A phenylalanine projects from a helix of the ATP-cone domain of the transcriptional repressor NrdR, on a surface where valines mix with arginines and lysines. This surface is the target, and the binder is an antibody Fv.

Target sequence: IYVVKKDNRRVKYDREKLLRGLTFATAKRNVSREELDKIITDIERSLQNSLISEISSKDLGEKVLEKLRELDQVAYVRFASVYKEFDDIKS

Starting design: VH: QVQLQQSGPRLVRPSQTLSLTCAISGDSISNEGYSWSWIRQSPSRGLEWLGRTGYFFEWNNDYAVSVKSRITVNPDTSRNQFTLQLNSVTPEDTALYYCARLDPLEGAFDIWGQGTLVTVSS VL: QSALTQPASVSGSPGQSITISCTGTSSGGVYIQAVSWYQQHPDKAPKVLLYEVSKRASGVSSRFSGSKSGNTASLTISGLQAEDQADYHCSSYGSGFKIVFGGGTKLTVL

Modelled complex:
Amino acid sequence: IYVVKKDNRRVKYDREKLLRGLTFATAKRNVSREELDKIITDIERSLQNSLISEISSKDLGEKVLEKLRELDQVAYVRFASVYKEFDDIKS
Amino acid sequence: QVQLQQSGPRLVRPSQTLSLTCAISGDSISNEGYSWSWIRQSPSRGLEWLGRTGYFFEWNNDYAVSVKSRITVNPDTSRNQFTLQLNSVTPEDTALYYCARLDPLEGAFDIWGQGTLVTVSS
Amino acid sequence: QSALTQPASVSGSPGQSITISCTGTSSGGVYIQAVSWYQQHPDKAPKVLLYEVSKRASGVSSRFSGSKSGNTASLTISGLQAEDQADYHCSSYGSGFKIVFGGGTKLTVL
Repeated sequence: IYVVKKDNRRVKYDREKLLRGLTFATAKRNVSREELDKIITDIERSLQNSLISEISSKDLGEKVLEKLRELDQVAYVRFASVYKEFDDIKS
Repeated sequence: QVQLQQSGPRLVRPSQTLSLTCAISGDSISNEGYSWSWIRQSPSRGLEWLGRTGYFFEWNNDYAVSVKSRITVNPDTSRNQFTLQLNSVTPEDTALYYCARLDPLEGAFDIWGQGTLVTVSS
Repeated sequence: QSALTQPASVSGSPGQSITISCTGTSSGGVYIQAVSWYQQHPDKAPKVLLYEVSKRASGVSSRFSGSKSGNTASLTISGLQAEDQADYHCSSYGSGFKIVFGGGTKLTVL
């Protein structure tokens, strides 16, 4: 599966890049590695159940942000600020 | 310790490009998750964030809406520094300009440069 | 103009406690839970005091404390001292995760 960047570059989905981003965003927060692994596993399951072979970096970011917002609001902001390919998702 | 040292001209004519440099010692500009910002201060507007560059898997830039059409912030990894270029300046761009490092775990600017007063005048 | 609003000035006498507010507008999209506070003496660069509302930066006196309620963050300085006379700025992420600063508060120690 591929992630389509804002400039239309296609990059292969990389679990370790996502895990590293989540680990970074949750550093010094009360979020366990087990919780991070569950977030990634749930996102991967969602992608595997879809018929599409590509996901925009915006859509992937929104899936991650949904999980983080309920878990820890500071981690949510940290991740969003670091993974800058997310468009402004606030209405 | 980490230090930010600013350099650049203090007088710029209207319509020209304001260019400033921020040199980093004691840290790497490529330190993942950290970002490197330009912030200016004037009596009428207080502190105003202009933009940043930072490395997280790739180089990322972001700019304040108010200056987005005129601003560029560039990293220079070989010299361990970053630059501000602000095009088409007017007297309203007269301000004290700071560079600053944002610590991603704190979400705060923990290291600031010494400041450069830039006057835009004929 | 700013998505974060601070009073223009506050004052207090030595030994008293004072509080400076920093309020986000709902339309500004400000993340009040991530507010940081900076102290700035004349002719000096700002220096970080607090981050994440209430966490003190390294070397910052426990006389500086922070809290939030609703969409307002507050900086409290207890045991006010003459050297606390300075400008104080709040900052956080706003819409589009861009950095915003409050307008600043001038603290006068009487």

All structures and outcomes here are computed predictions, untested by experiment. Binder residues carry H: for the heavy chain or L: for the light chain, and unprefixed residues belong to the target. Numbering runs sequentially along each chain. Each variant is built on the current lead, initially the starting design.

## Variant 1: H:F57V

H:Phe57 in CDR-H2 lies against Lys17 and Arg20. As far as predicted binding goes, replacing it with valine is detrimental. No reliable pose emerges, so the contacts cannot explain the loss.

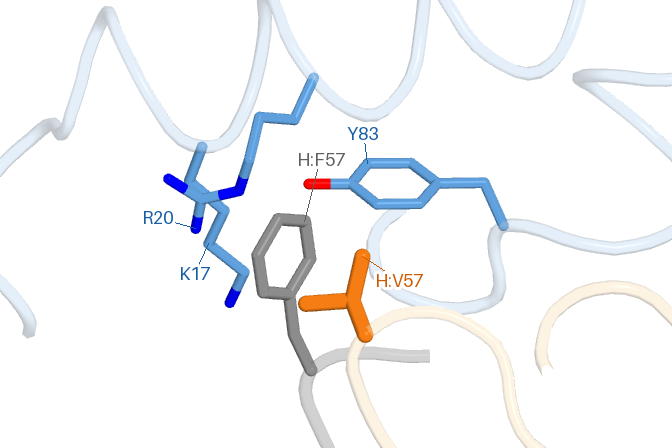
H:F57V near Lys17, Arg20 and Tyr83, with the old side chain in gray, the new one in orange and target residues in blue. Only one of the repeated predictions is pictured each time, with dashes for its possible hydrogen bonds; the text follows the consensus of the predictions, so the two can differ.

## Variant 2: H:E58Y

H:Glu58 in CDR-H2 forms salt bridges with the strand residues Lys5 and Arg9, while sitting near the like charge of Glu85. If the binder takes on tyrosine here, its engagement with the target will likely be severely impaired. The pose is uncertain, but a neutral ring cannot form salt bridges, which probably outweighs any relief from repulsion.

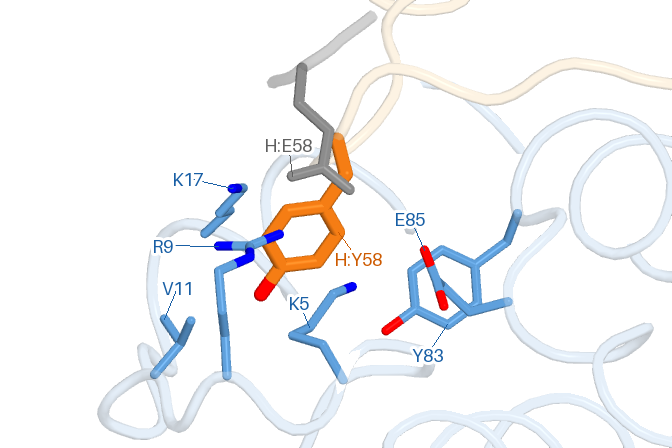
H:E58Y with Lys5, Arg9, Val11, Lys17, Tyr83 and Glu85.

## Variant 3: H:F56R/L:G96A

H:Phe56 in CDR-H2 covers Gly21, Phe24 and Val82, while L:Gly96 in CDR-L3 only grazes Asp88. With arginine and alanine in their places, this variant is predicted to be a weaker binder than the current lead. It cannot be placed with confidence. A charge on a nonpolar patch is a plausible cause, although either substitution could contribute.

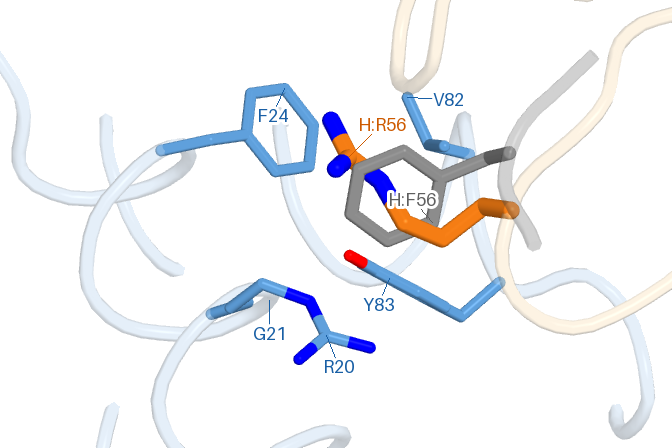
H:F56R with Arg20, Gly21, Phe24, Val82 and Tyr83.

## Variant 4: L:A34V

L:Ala34 in CDR-L1 makes no consistent contact with the target. In the event of a change to valine, affinity will probably increase. L:Val34 reaches Val74, and its extra methyl groups likely fill space beside that helix. Although the salt bridge from H:Glu58 to Arg9 drops out of this model, the variant becomes the current lead.

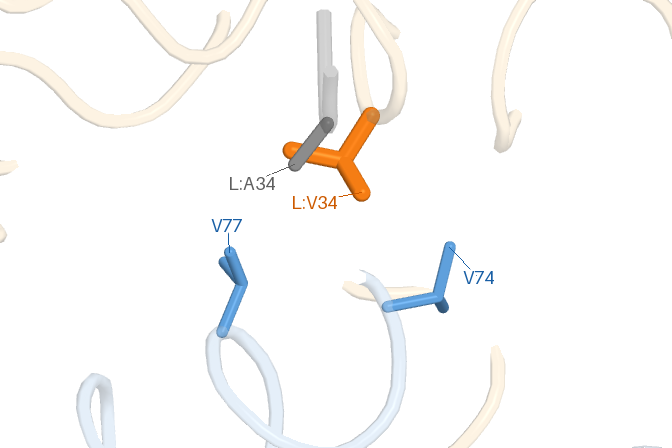
L:A34V beside Val74 and Val77.

## Variant 5: H:G107L

H:Gly107 in CDR-H3 has no side chain and no lasting target contact. Grafting leucine onto the current lead here greatly improves its predicted grip. The pose shifts, H:Leu107 settles against Val77 and Arg78, and H:Leu105 also packs against Arg78, while L:Phe97 leaves Val77. The leucine probably buries nonpolar surface that glycine left open, including the hydrocarbon stem of the arginine. It is carried forward with L:A34V.

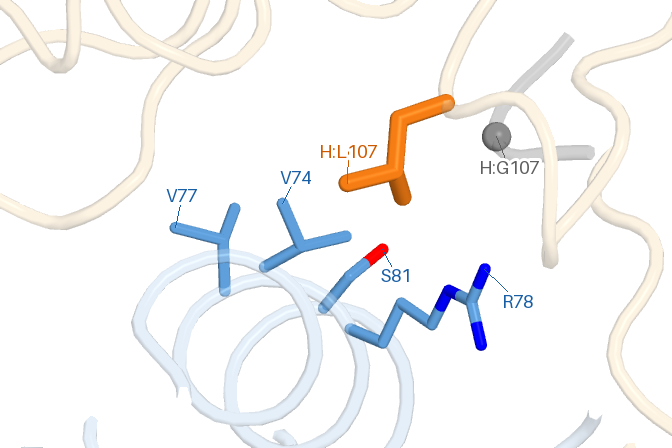
H:G107L with Val74, Val77, Arg78 and Ser81.

## Variant 6: H:F57G/L:Y93F

H:Phe57 rests on Lys17 and Arg20. L:Tyr93 in CDR-L3 touches Val77 and Ser81 and hydrogen-bonds to the latter. For binding to the target, the paired change to glycine and phenylalanine is computed to be about neutral.

H:Gly57 loses contact, L:Phe93 keeps the packing without the hydrogen bond, and H:Leu105 gains Phe24. Neither the ring at H:57 nor the hydroxyl at L:93 seems essential, though the effects may offset each other. Losing the ring may therefore not be the whole reason H:F57V fares poorly.

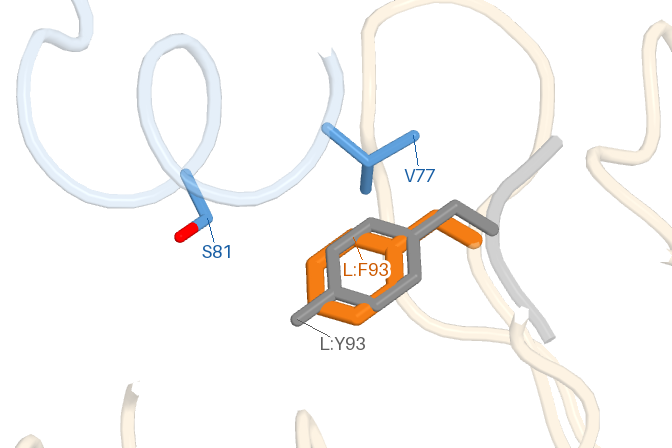
L:Y93F beside Val77 and Ser81.

## Variant 7: H:F56T/H:P104A

H:Phe56 spans Gly21, Phe24 and Val82, and H:Pro104 in CDR-H3 also meets Phe24. If the binder adopts threonine and alanine here, its engagement will likely be impaired. H:Ala104 still touches Phe24, now joined by H:Leu105, but H:Thr56 makes no stable contact and H:Glu58 loses its bridge to Lys5. The missing aromatic ring is a likely cause, though it is not isolated here.

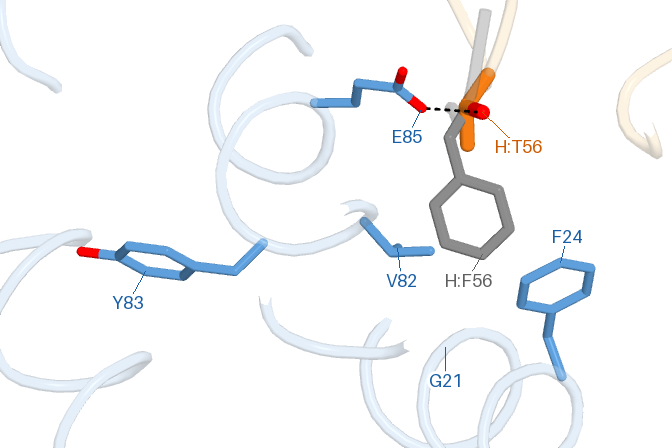
H:F56T with Gly21, Phe24, Val82, Tyr83 and Glu85.

## Variant 8: H:R52S

H:Arg52 in CDR-H2 hydrogen-bonds to Ser81, including its backbone, and lies near the positive Lys84. The serine variant is expected to bind about as well as the current lead. H:Ser52 no longer holds the target, so the lost hydrogen bonds may be balanced by reduced repulsion. The lead keeps its arginine.

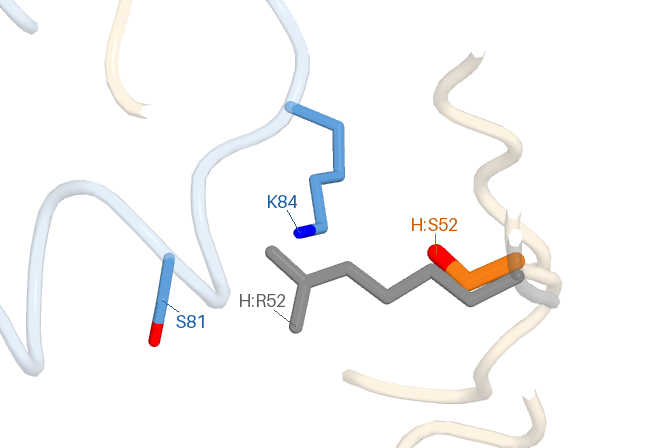
H:R52S near Ser81 and Lys84.

## Variant 9: H:F56V

H:Phe56, the ring over Gly21, Phe24 and Val82, now changes alone. With valine in its place, affinity will probably decrease. In a shifted pose, H:Val56 touches Val82 and Tyr83 but misses Gly21 and Phe24. Being nonpolar is apparently not enough when a side chain is too short to span the patch.

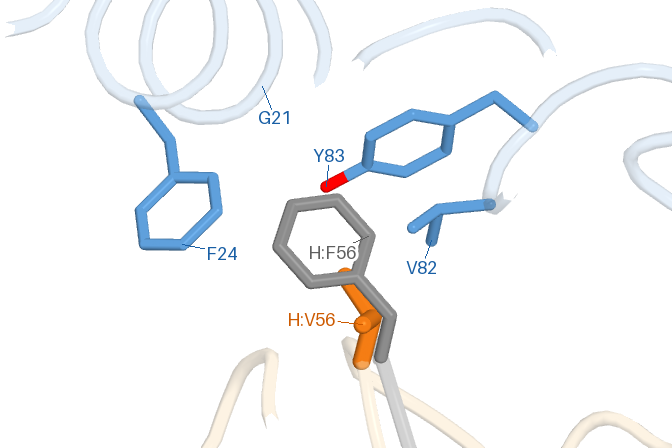
H:F56V with Gly21, Phe24, Val82 and Tyr83.

## Variant 10: H:G33M

H:Gly33 in CDR-H1 just brushes Phe24 and Val82. Putting methionine into the current lead here loosens its modelled grip. H:Met33 packs against both residues, but H:Phe56 loses Phe24, and H:Leu105 trades Ala27 for Phe24. The newcomer seems to compete for surface already in use, so an added contact need not be a net gain.

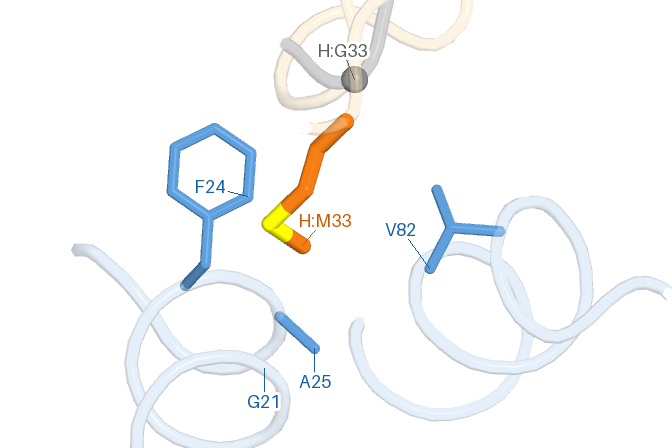
H:G33M with Gly21, Phe24, Ala25 and Val82.

## Variant 11: H:F56L

Leucine offers a larger aliphatic replacement for the H:Phe56 ring on Gly21, Phe24 and Val82. In terms of predicted binding, it is detrimental. H:Leu56 reaches Phe24, Val82 and Tyr83 but not Gly21, and the pose moves. The H:Pro104 backbone gains a hydrogen bond to Arg78 and H:Leu105 meets Lys28, while H:Glu58 parts from Lys5. The patch appears to prefer a flat ring to a branched chain.

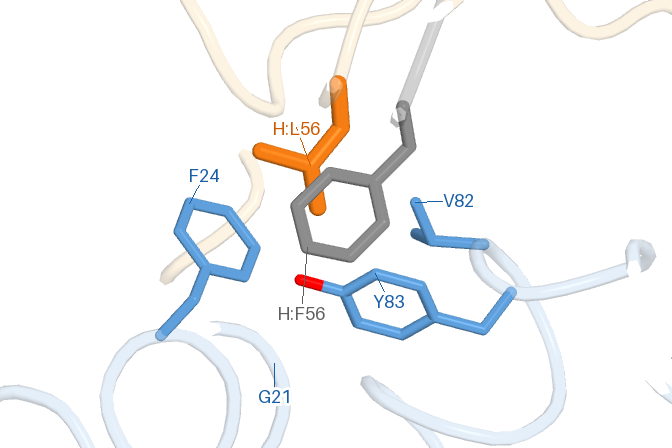
H:F56L with Gly21, Phe24, Val82 and Tyr83.

## Variant 12: L:E52Y

L:Glu52 in CDR-L2 forms a salt bridge with the loop residue Arg29 and leans on Val74. If the binder takes on tyrosine here, its engagement will likely suffer. L:Tyr52 keeps Val74 and hydrogen-bonds to Arg78, but the pose shifts and H:Leu105 exchanges its packing with Ala27 and Arg78 for Lys28. The lost charge pair probably matters, even though L:Lys55 no longer sits near the like charge of Arg29.

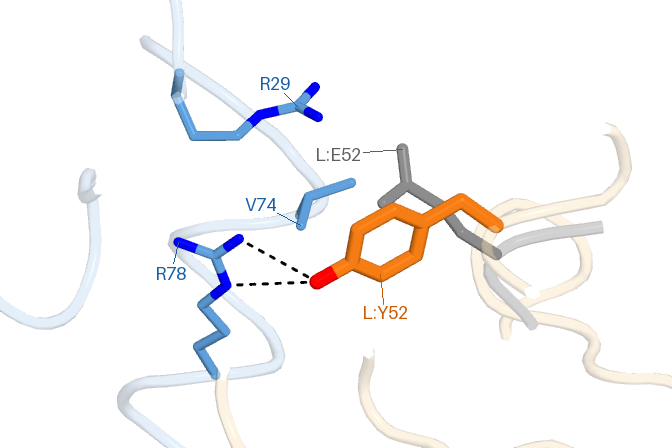
L:E52Y with Arg29, Val74 and Arg78.

## Variant 13: H:E58S/L:V34I

In the current lead, H:Glu58 pairs with Lys5 and Arg9, and L:Val34 contacts Val74 and Val77. The variant with serine and isoleucine is predicted to be a weaker binder. H:Ser58 disengages, whereas L:Ile34 keeps both valines. Among other adjustments, H:Leu105 again swaps Ala27 and Arg78 for Lys28. The lost salt bridges offer the simplest explanation, but the bulkier isoleucine may share the blame.

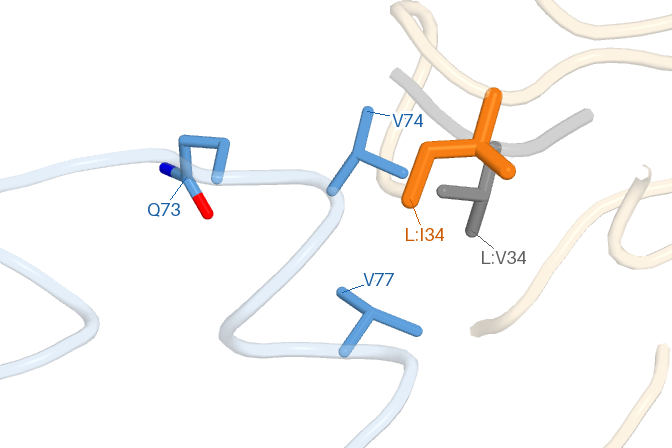
L:V34I beside Gln73, Val74 and Val77.

## Variant 14: L:E52D

L:Glu52 reaches Arg29 and Val74, and aspartate carries the same charge on a chain one carbon shorter. In the event of this substitution, affinity will probably fall. L:Asp52 makes only glancing contact with either residue, which suggests that the acid needs enough length to reach its partner.

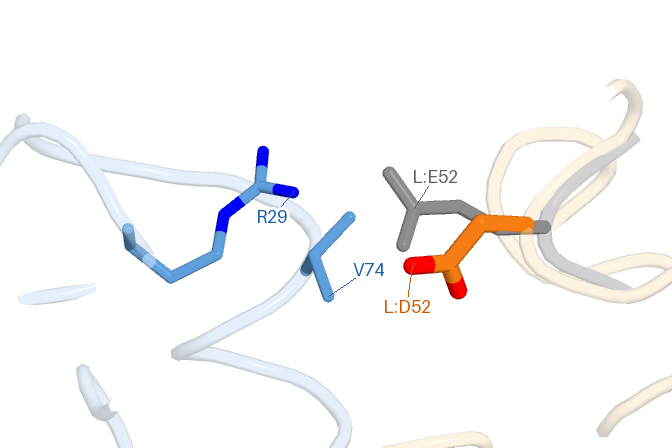
L:E52D near Arg29 and Val74.

## Variant 15: H:F57Y/L:V34P

H:Phe57 lies along Lys17 and Arg20, and L:Val34 against Val74 and Val77. Grafting tyrosine and proline onto the current lead is expected to loosen its grip sharply. H:Tyr57 retains its packing and adds a hydrogen bond to Asp14. However, L:Pro34 loses Val74, and nearby L:Tyr31 loses Tyr76 and Val77. Proline may distort CDR-L1, although the pair leaves the cause open.

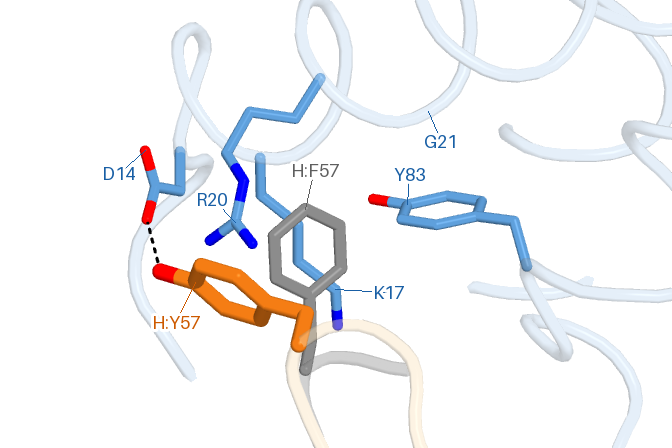
H:F57Y with Asp14, Lys17, Arg20, Gly21 and Tyr83.

## Variant 16: H:G33V/L:V34Y

H:Gly33 skims Phe24 and Val82, while L:Val34 fits against Val74 and Val77. As far as computed binding goes, enlarging them to valine and tyrosine is highly detrimental. There is no dependable pose to inspect, so crowding at either position remains a guess.

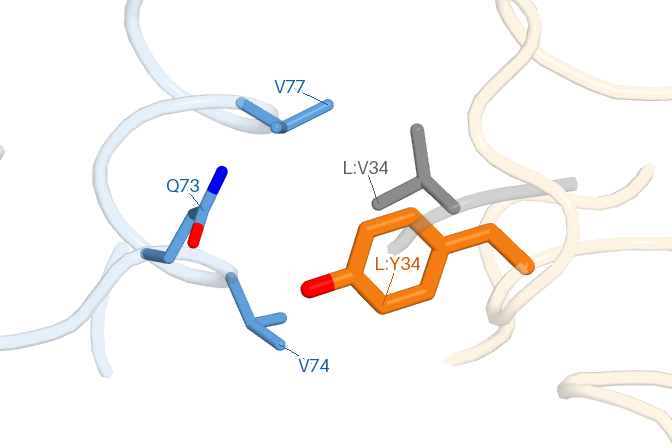
L:V34Y beside Gln73, Val74 and Val77.

## Variant 17: H:E32R/H:G33R

H:Glu32 in CDR-H1 forms a salt bridge with Arg20, and H:Gly33 lightly touches Phe24 and Val82. If the binder takes on arginine at both positions, its engagement will likely be greatly impaired. Neither arginine finds a steady partner, H:Phe56 loses Gly21, and H:Glu58 loses Lys5. Replacing an acid and a glycine with positive charges probably turns attraction to this basic region into repulsion.

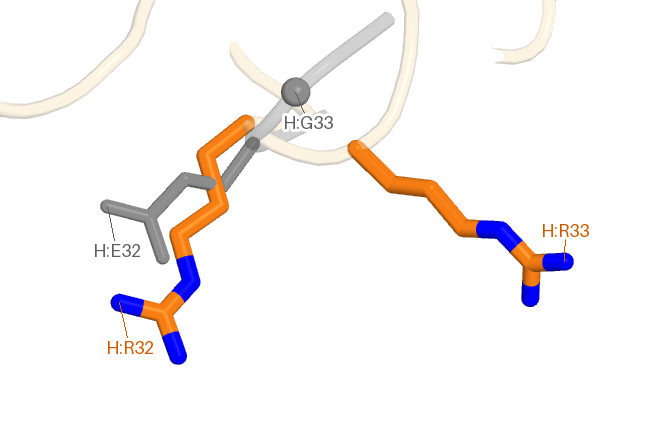
H:E32R/H:G33R, with the old binder overlaid on the new pose and no target residue near enough to draw.

## Variant 18: H:N60G/H:P104R

H:Asn60 in CDR-H2 contacts Lys84, and H:Pro104 rests on Phe24. With glycine and arginine in their places, the variant is predicted to be a stronger binder than the current lead.

H:Arg104 keeps Phe24, adds Val82 and forms a salt bridge with Glu85, while H:Gly60 only grazes Glu85 and Phe86. The pose shifts, bringing H:Arg52 against Glu85 and both H:Phe56 and H:Glu58 against Phe86. Arginine plausibly offers a nonpolar stem with a well-placed charge, and glycine may make room, but neither can be credited alone. Both are kept.

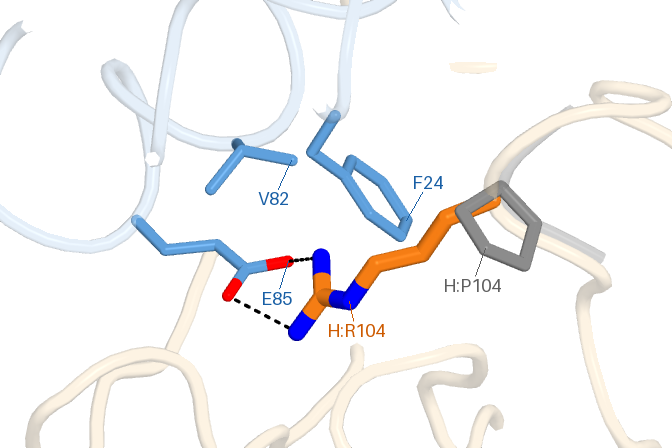
H:P104R with Phe24, Val82 and Glu85.

## The final design

The best design overall is H:N60G/H:P104R/H:G107L/L:A34V. It is predicted to bind far better than the starting design, with a confidently modelled interface.

Final design: VH: QVQLQQSGPRLVRPSQTLSLTCAISGDSISNEGYSWSWIRQSPSRGLEWLGRTGYFFEWGNDYAVSVKSRITVNPDTSRNQFTLQLNSVTPEDTALYYCARLDRLELAFDIWGQGTLVTVSS VL: QSALTQPASVSGSPGQSITISCTGTSSGGVYIQVVSWYQQHPDKAPKVLLYEVSKRASGVSSRFSGSKSGNTASLTISGLQAEDQADYHCSSYGSGFKIVFGGGTKLTVL

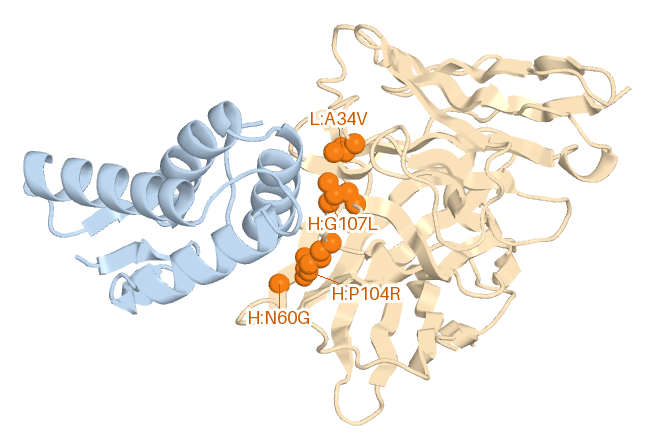
The final complex, with the target in pale blue, the binder in pale orange and side chains that differ from the start as orange spheres.

## What this target wants

The predictions favor nonpolar packing across the target's helices. The patch of Gly21, Phe24 and Val82 prefers phenylalanine at H:56 to every alternative tried. Val74, Val77 and the stem of Arg78 reward medium aliphatic side chains, namely valine at L:34 and especially leucine at H:107.

Around this core, they favor matched charges with enough reach: glutamate at H:58 for Lys5 and Arg9, at L:52 for Arg29, and probably at H:32 for Arg20. Arginine at H:104, together with glycine at H:60, suits the region around Glu85. There is some latitude at H:52 and in the pair H:F57G/L:Y93F, although neither is tested in the final design.

The models argue against shrinking H:Phe56, removing or reversing those acids, shortening L:Glu52, or placing valine at H:57. Every variant that enlarges H:Gly33 or replaces L:Val34 also fares worse, though mostly alongside another substitution. Added bulk is favored where it covers unused surface and leaves the main neighboring contacts in place.